Mutating a nanobody against a family 2 glycosyltransferase

The starting design was a 117-residue nanobody that sat with all three CDR loops against the N-terminal region of a family 2 glycosyltransferase from a Gammaproteobacteria bacterium. All structures here were modeled, and every effect on binding is a prediction rather than a measurement.

Target sequence: MLSQKHITVIIPALNEEASIGKVIREIPTFVDQVVVVDNNSTDATRDVAEKTGARVIEEPRTGYGRACLTGIEAAGKTDIFAFINGSYSDYPDDLNPLVESVATDQCDLAIGCRQENPNEARGRFRHQKWGTQLACLTIWLLHRYRFEDLGPLRCISAPALRHLQMQDEDFGWTSEMQVKAVKTRQTIVQIPVRYRKRIGKSKISGTLKGSLMAGYKIFYWIFRLAVSSKLPAYR

Starting nanobody, numbered sequentially along the chain: QVQLVESGGGLVQPGGSLRLSCAASRSISGAYAVGWYRQAPGKERESVASHNSLGDTSYADSVKGRFTISRDNAKNTVYLQMNSLKPEDTAVYYCTTLFLSEGRRSWGQGTQVTVSS

The two are predicted to dock like this:
Amino acid sequence: MLSQKHITVIIPALNEEASIGKVIREIPTFVDQVVVVDNNSTDATRDVAEKTGARVIEEPRTGYGRACLTGIEAAGKTDIFAFINGSYSDYPDDLNPLVESVATDQCDLAIGCRQENPNEARGRFRHQKWGTQLACLTIWLLHRYRFEDLGPLRCISAPALRHLQMQDEDFGWTSEMQVKAVKTRQTIVQIPVRYRKRIGKSKISGTLKGSLMAGYKIFYWIFRLAVSSKLPAYR
Amino acid sequence: QVQLVESGGGLVQPGGSLRLSCAASRSISGAYAVGWYRQAPGKERESVASHNSLGDTSYADSVKGRFTISRDNAKNTVYLQMNSLKPEDTAVYYCTTLFLSEGRRSWGQGTQVTVSS
């Protein structure tokens, strides 16, 4: 608990048996609940997460955003949501500045902007970084807001998140949230966070097919919300 | 549901010491975190010290070097050793435990610590 607010961390996970336990054990102790959403893993991800004592929710429907939605629905009483992936690419301690910013009412949404150490192995493929930069440029052109990243490490107040009426069930989750927050005039803070090479097997997300699927969903929301938005202003 | 009972609070002179104890109604060996919070009159409840399941400790800057948290899993008890007490340490001190599966913290009723001449 921070600033008398109840904090839930949601961890969407798919085949993260080698890393999920490390992520959970390093979650800051001011967090009040950790919800792992097992997105139909075929490895020991569920068993590893359960051994840490984390609440594990099964979600058979495939999708990053679907897992996030399921975790939000399962959380119950929550003042602040934070999101971190199970891959151990984000540093769980970097939740501290994000959660503090939202808990002290400095912003409605805090985005972790990934900073990779050039002297270490990359946490992202080059085409993923370029695709993210293109998406951020497109948001600036169409919505007149400058984002540094669309990274997964983020924190949002429960009222602000509820107001966004999040719909994306896949890889458009991050772009949907950021564009909707801009369109509804939520206050946004962008904080540099560390990012490292994941633990475990290389995901198909580095493939051409995985990148095209992620790119489609990301840009879908950027363009759709430029043409039409029916959400009332939050602020 | 874990029940927590704090003891060891009271009135002490500046520079004095107190040891707070927190007895848990069930095993704390599986707790993700145990800790102490305090709330001074008219202020928000703040974290003072925490002890995670890996043995790492964390302290508020205002108490570093003066306060020490410990846990005894065999006795299901959490301790806070408070040395070099200052009037600013006057507050109600709350014990807390976090089991990740519970979806919420368990809190004690609190014990009053008053540092005054």
């Amino acid at each position: 608990m921070l600033s008398q607010k109840h904090i839930t961390v949601i961890i969407p996970a798919l085949n993260e048996e080698a890393s999920i336990g490390k992520v959970i054990r390093e979650i800051p102790t001011f967090v009040d609940q950790v919800v792992v959403v097992d997105n139909n893993s075929t490895d020991a991800t569920r068993d590893v997460a359960e051994k840490t004592g984390a609440r594990v929710i099964e979600e058979p429907r495939t999708g990053y955003g679907r897992a996030c939605l399921t975790g939000i629905e399962a959380a119950g009483k929550t003042d602040i949501f934070a999101f971190i992936n199970g891959s151990y690419s984000d540093y769980p301690d970097d939740l501290n500045p994000l959660v503090e910013s939202v808990a002290t009412d400095q912003c409605d949404l805090a985005i972790g902007c990934r900073q990779e150490n050039p002297n270490e192995a990359r946490g992202r493929f080059r085409h993923q970084k370029w695709g993210t930069q293109l998406a951020c440029l497109t948001i600036w052109l169409l919505h007149r807001y400058r984002f540094e990243d669309l990274g997964p490490l983020r924190c949002i107040s429960a009222p602000a998140l509820r107001h966004l009426q999040m719909q994306d069930e896949d890889f458009g989750w991050t772009s949907e949230m950021q564009v909707k927050a801009v369109k509804t005039r939520q206050t946004i803070v962008q904080i540099p966070v560390r990012y490292r090479k994941r633990i475990g097997k290389s995901k198909i997300s580095g493939t051409l097919k995985g990148s095209l699927m992620a790119g489609y969903k990301i840009f879908y929301w950027i363009f759709r919300l430029a043409v039409s938005s029916k959400l009332p202003a939050y602020r | 549901q874990v029940q927590l009972v704090e003891s060891g609070g009271g009135l002490v002179q500046p520079g004095g010491s107190l040891r707070l104890s927190c007895a848990a109604s069930r095993s704390i060996s599986g707790a993700y975190a145990v800790g102490w919070y305090r709330q001074a009159p008219g202020k928000e409840r703040e974290s003072v010290a925490s002890h995670n399941s890996l043995g790492d400790t964390s302290y508020a800057d205002s108490v570093k070097g003066r306060f020490t948290i410990s846990r005894d899993n065999a006795k299901n008890t959490v301790y806070l050793q408070m040395n070099s007490l200052k009037p600013e340490d006057t507050a109600v001190y709350y014990c807390t435990t976090l089991f990740l599966s519970e979806g919420r913290r368990s809190w004690g009723q609190g014990t009053q610590v008053t540092v005054s001449s």

In CDR1, Tyr32 hydrogen-bonded to the backbone of target Ile24, Arg25 and Ile27. In CDR2, Ser50 hydrogen-bonded to target Thr29. CDR3 laid Leu100 against target Val34 and paired Arg105 with target Asp32, while framework residues met the target's N-terminus.

The first design carried N52R in CDR2, where Asn52 only grazed target Thr29. With this mutation, the binder was expected to bind more tightly. Arg52 hydrogen-bonded to the backbone of target Glu26 and Ile27 and lay against Glu26 and Thr29, so its longer reach may have helped. It was kept.

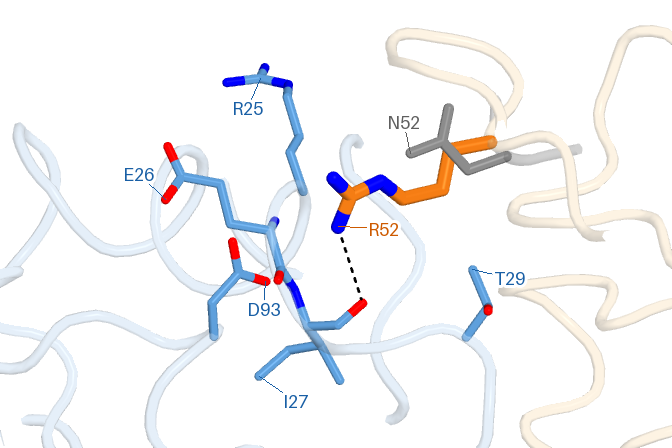
N52R near target Glu26, Ile27 and Thr29, with the old side chain gray, the new one orange and target residues blue. Each close-up shows one of several predicted models, with close polar atoms joined by dashes; the description keeps to bonds found in a majority of the models.

Next came L54F, replacing a CDR2 leucine that rested on target Arg25. As for this mutation, the binder ended up binding better in the prediction. Phe54 retained that contact and added target Thr52, suggesting that a flat ring spanned these helical residues well. It was carried forward.

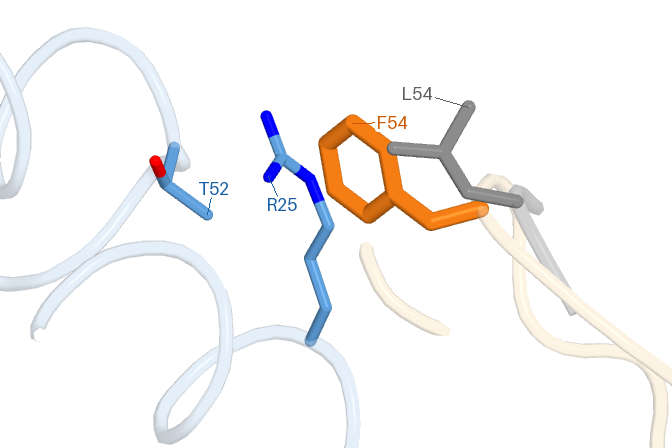
L54F beside target Arg25 and Thr52.

G103Y/R104K altered CDR3, where both residues brushed target Asp32 and Gly103 also skimmed target Gln33. The computed result was much weaker binding. The model could not place the binder reliably, so no contacts explained the loss, and the pair was dropped.

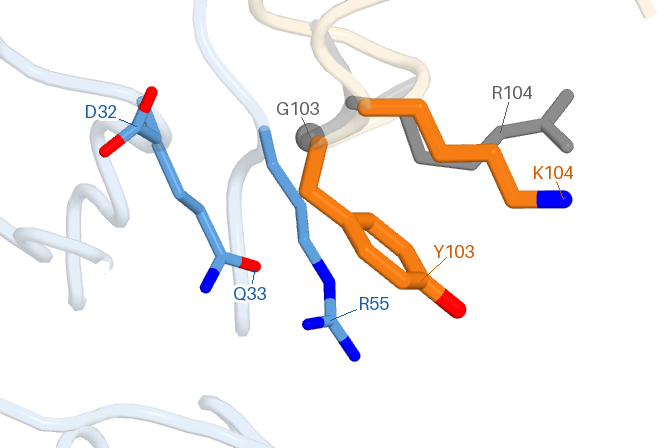
G103Y/R104K with target Asp32, Gln33 and Arg55.

S53R changed a CDR2 serine that had no consistent target contact. Relative to the running best, it seemed to favor complex formation in the model. Arg53 hydrogen-bonded to the backbone of target Lys51 and Thr52 at a helix end, where exposed carbonyls probably suited a long, positive donor. It joined the running best.

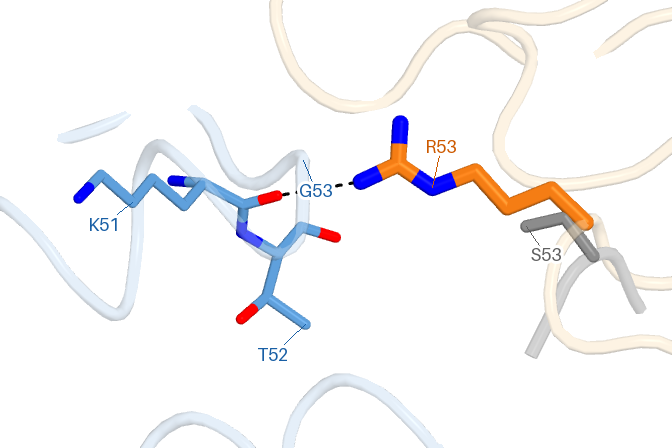
S53R near target Lys51, Thr52 and Gly53.

F54L/S101A reverted the ring lying on target Arg25 and Thr52 and changed CDR3 Ser101, whose backbone bonded to that of target Gly53. According to the structural model, the pair decreased binding. Ala101 preserved the backbone bond, but Leu54 lost target Thr52, and binder Arg53 lost its hydrogen bonds. The reversion was a plausible cause, given the earlier L54F result, though S101A may have contributed. Neither was kept.

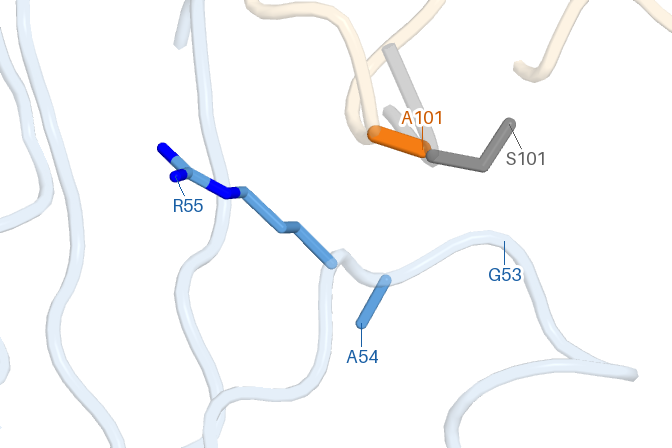
S101A beside target Gly53, Ala54 and Arg55.

L100T/G103I replaced Leu100, which pressed against target strand residues Gln33 and Val34, and Gly103, which skimmed target Asp32 and Gln33. Upon these mutations, the complex was predicted to form far less readily. No dependable pose emerged, leaving the cause open, and both were discarded.

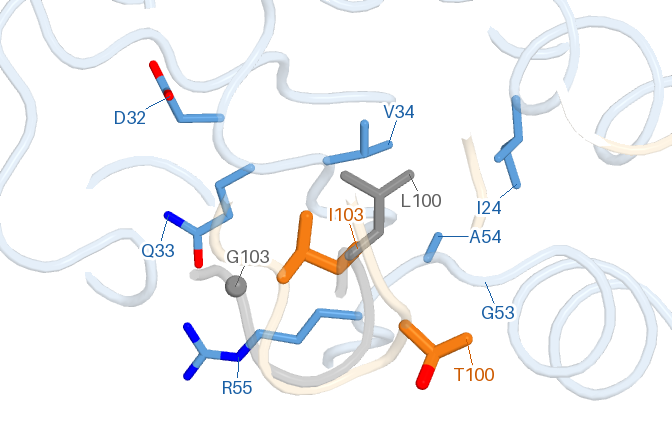
L100T/G103I with target Asp32, Gln33 and Val34.

L98I/L100R changed the same leucine together with CDR3 Leu98, which rested on target Asp32. With this pair, the binder was expected to bind far less tightly. Its placement was again uncertain. A charge beside the nonpolar target Val34 may have been costly, but the mutations were not separated, and neither was retained.

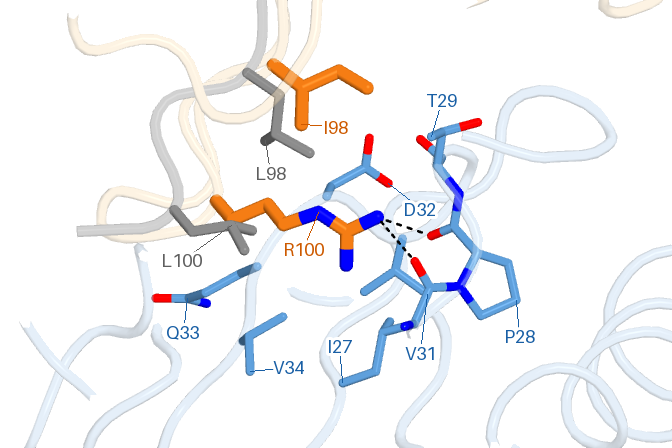
L98I/L100R near target Val31, Asp32, Gln33 and Val34.

S101G/R105G removed two CDR3 side chains. Ser101 had bonded through its backbone to target Gly53, while Arg105 had formed a salt bridge with target Asp32 and hydrogen bonds to the backbone of target Thr29 and Val31. As for this pair, the modeled binder ended up binding much worse. Gly101 kept its bond, but Gly105 made no lasting contact, and binder Arg53 lost its hydrogen bonds. Losing Arg105 was the likelier cause, although extra loop flexibility could also have mattered. The design was set aside.

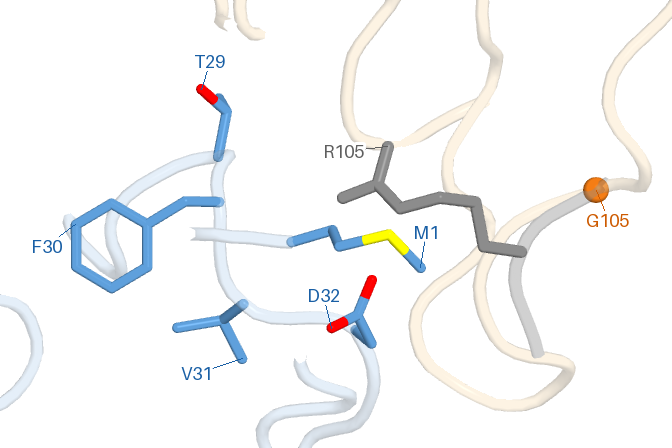
R105G with target Thr29, Val31 and Asp32.

L100V shortened the side chain lying on target Gln33 and Val34. Computed binding was essentially unaltered. Val100 held those contacts, touched target Asp32 and formed a backbone hydrogen bond with target Val34, while binder Arg53, Arg105 and Trp107 lost contacts. Gains and losses may have balanced, and leucine stayed.

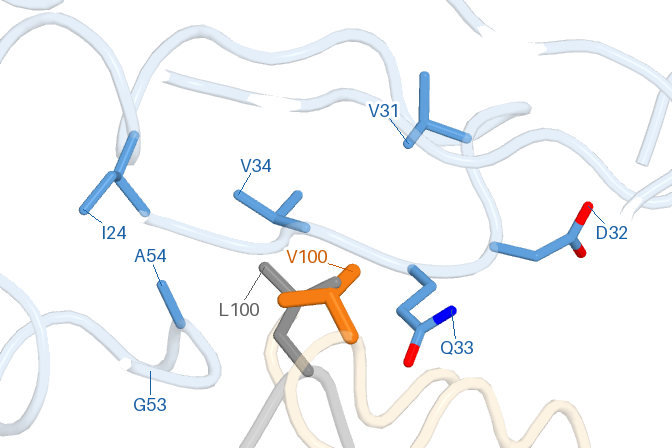
L100V against target Asp32, Gln33 and Val34.

S101P/R104L changed the serine bonded to target Gly53 and the arginine that grazed target Asp32. Relative to the running best, the pair seemed to strongly disfavor complex formation in the model, and it was dropped. There was no reliable pose to inspect. Proline lacks an amide hydrogen and restricts the backbone, so it might have disrupted the bond to target Gly53.

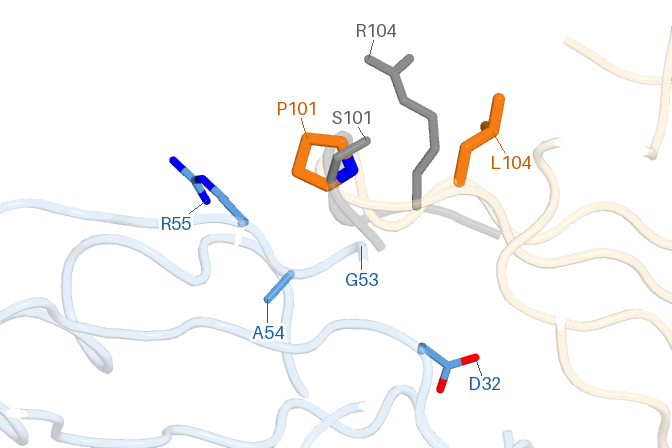
S101P/R104L near target Asp32, Gly53 and Arg55.

R52D reversed the charge of Arg52, which by then bonded to the backbone of target Arg25, Glu26 and Ile27 and lay against Glu26 and Thr29. According to the structural model, it left binding about the same. Asp52 scarcely reached target Arg25 and binder Tyr32 lost contacts, but binder Asp56 gained a salt bridge to target Arg25, and the backbone of binder Gly103 bonded to target His6. These shifts apparently compensated, suggesting that the arginine's bonds were replaceable. The running best was unchanged.

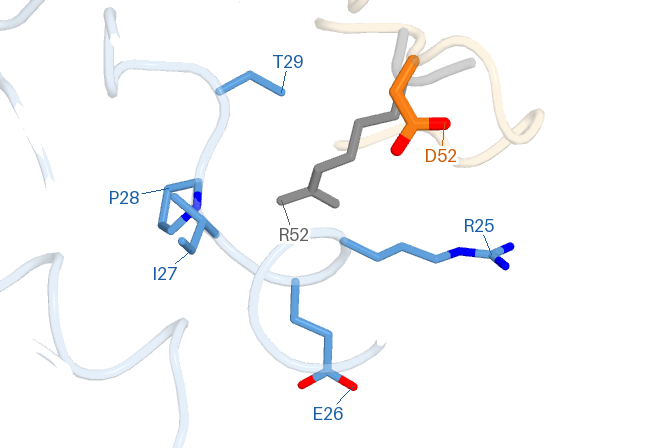
R52D beside target Arg25, Glu26 and Ile27.

S50Y/L100Y replaced Ser50, which hydrogen-bonded to target Thr29, and Leu100, on target Gln33 and Val34. Upon these mutations, the modeled complex formed far less readily. Tyr50 still touched target Thr29 but lost the hydrogen bond, while Tyr100 spread across target Val31 through Val34 and bonded to the Val31 backbone. Either ring may have crowded the interface, and neither was kept.

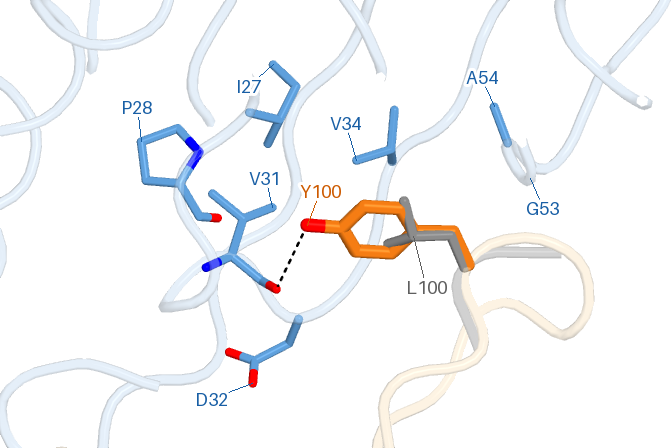
L100Y with target Val31, Asp32 and Val34.

R52I/F99R exchanged Arg52, bonded to the target backbone from Arg25 to Ile27, and CDR3 Phe99, which had no persistent target contact. With this pair, the binder was expected to bind more tightly. Ile52 rested on target Arg25, and Arg99 only brushed target Asp32. Binder Leu100 gained a backbone bond to target Val34 and binder Ser101 met target Arg55, although binder Tyr32 lost contacts. CDR3 may have seated better, but neither mutation could be credited alone. Both entered the running best.

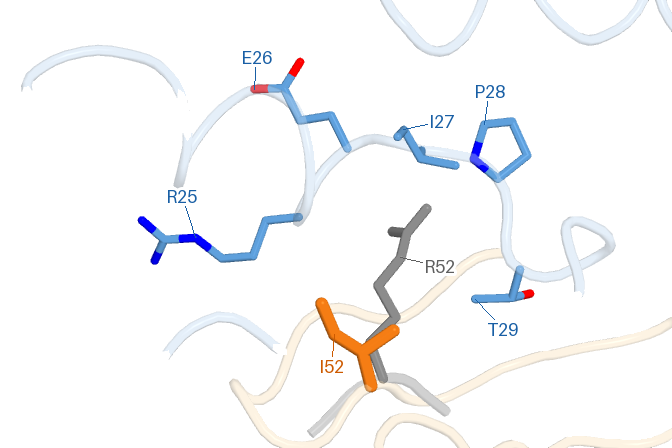
R52I near target Arg25, Glu26 and Thr29.

L100F enlarged Leu100, which now touched target Val31, Gln33 and Val34 and bonded to the Val34 backbone. As for this mutation, the binder ended up with much worse predicted binding. Phe100 reached additional target residues, Ile24 and Ile27, but lost the backbone bond. Its bulk probably shifted CDR3 against the strand, a reminder that broader contact need not mean a better fit. Leucine was retained.

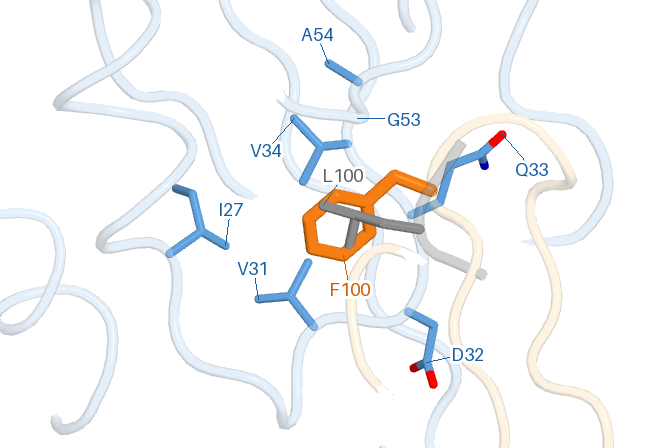
L100F among target Ile27, Val31, Gln33 and Val34.

S50Y was then made alone, at the serine that touched and hydrogen-bonded to target Thr29. The computation gave much weaker binding. Tyr50 kept the contact without the bond, suggesting that this spot needed a hydroxyl on a short side chain. This mutation could therefore have explained much of the S50Y/L100Y loss, and serine stayed.

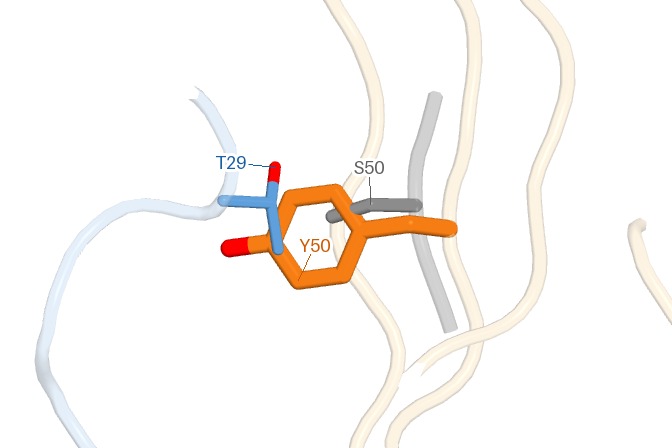
S50Y beside target Thr29.

G103K added a side chain to Gly103, whose backbone now bonded to target His6. Relative to the running best, it was predicted to strongly disfavor complex formation, and it was discarded. As with the earlier pairs that replaced this glycine, no trustworthy pose remained. The loop may have needed glycine's small size or backbone freedom.

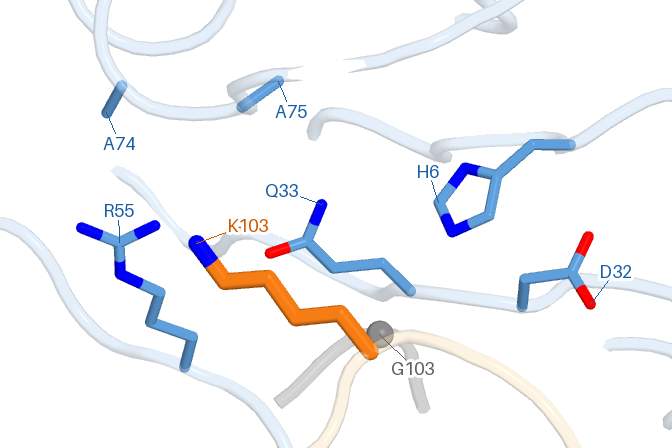
G103K laid onto the earlier design's pose, near target His6, Asp32 and Gln33.

F54W enlarged the ring resting on target Arg25 and Thr52. According to the structural model, it greatly decreased binding. Trp54 touched the same residues and binder Tyr32 even regained contacts, so the contacts did not explain the result. Phenylalanine stayed.

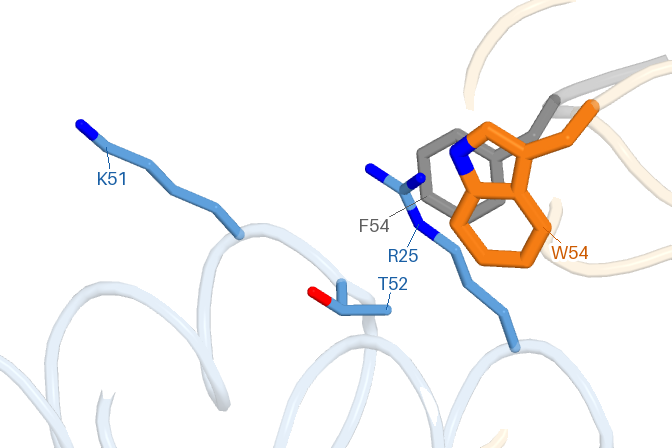
F54W with target Arg25, Lys51 and Thr52.

The best design overall carried N52I/S53R/L54F/F99R relative to the start. It had a confidently modeled interface and was predicted to bind far better than the starting nanobody.

Final sequence: QVQLVESGGGLVQPGGSLRLSCAASRSISGAYAVGWYRQAPGKERESVASHIRFGDTSYADSVKGRFTISRDNAKNTVYLQMNSLKPEDTAVYYCTTLRLSEGRRSWGQGTQVTVSS

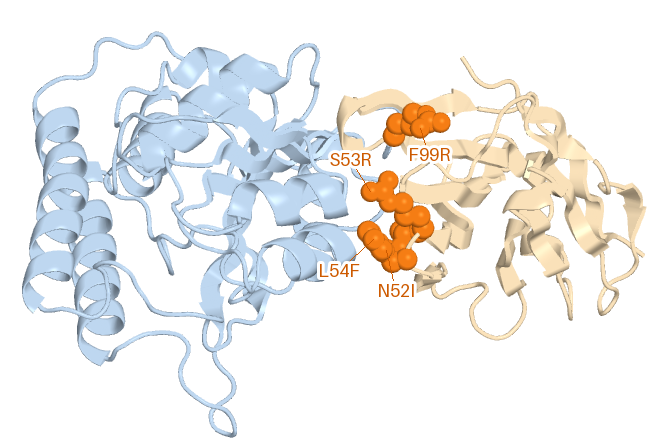
The final complex, with the target pale blue, the binder pale orange and side chains that differ from the start as orange spheres.

For this target, the predictions favored a CDR3 fitted closely along target Val31 to Val34. That meant a medium-sized aliphatic residue at binder position 100, leucine or valine, a backbone at 101 able to bond with target Gly53, glycine at 103, and arginine at 105 facing target Asp32. In CDR2, they favored serine at 50 for target Thr29, arginine at 53 for the backbone around target Lys51, and phenylalanine at 54 across target Arg25 and Thr52. Binder position 52 accepted varied chemistry, with isoleucine favored in combination with Arg99. The predictions argued against aromatic rings at 100, tyrosine at 50, tryptophan at 54 and replacing Gly103. Polar residues at 100, proline at 101 and removal of Arg105 also looked unfavorable, though that evidence came only from paired mutations.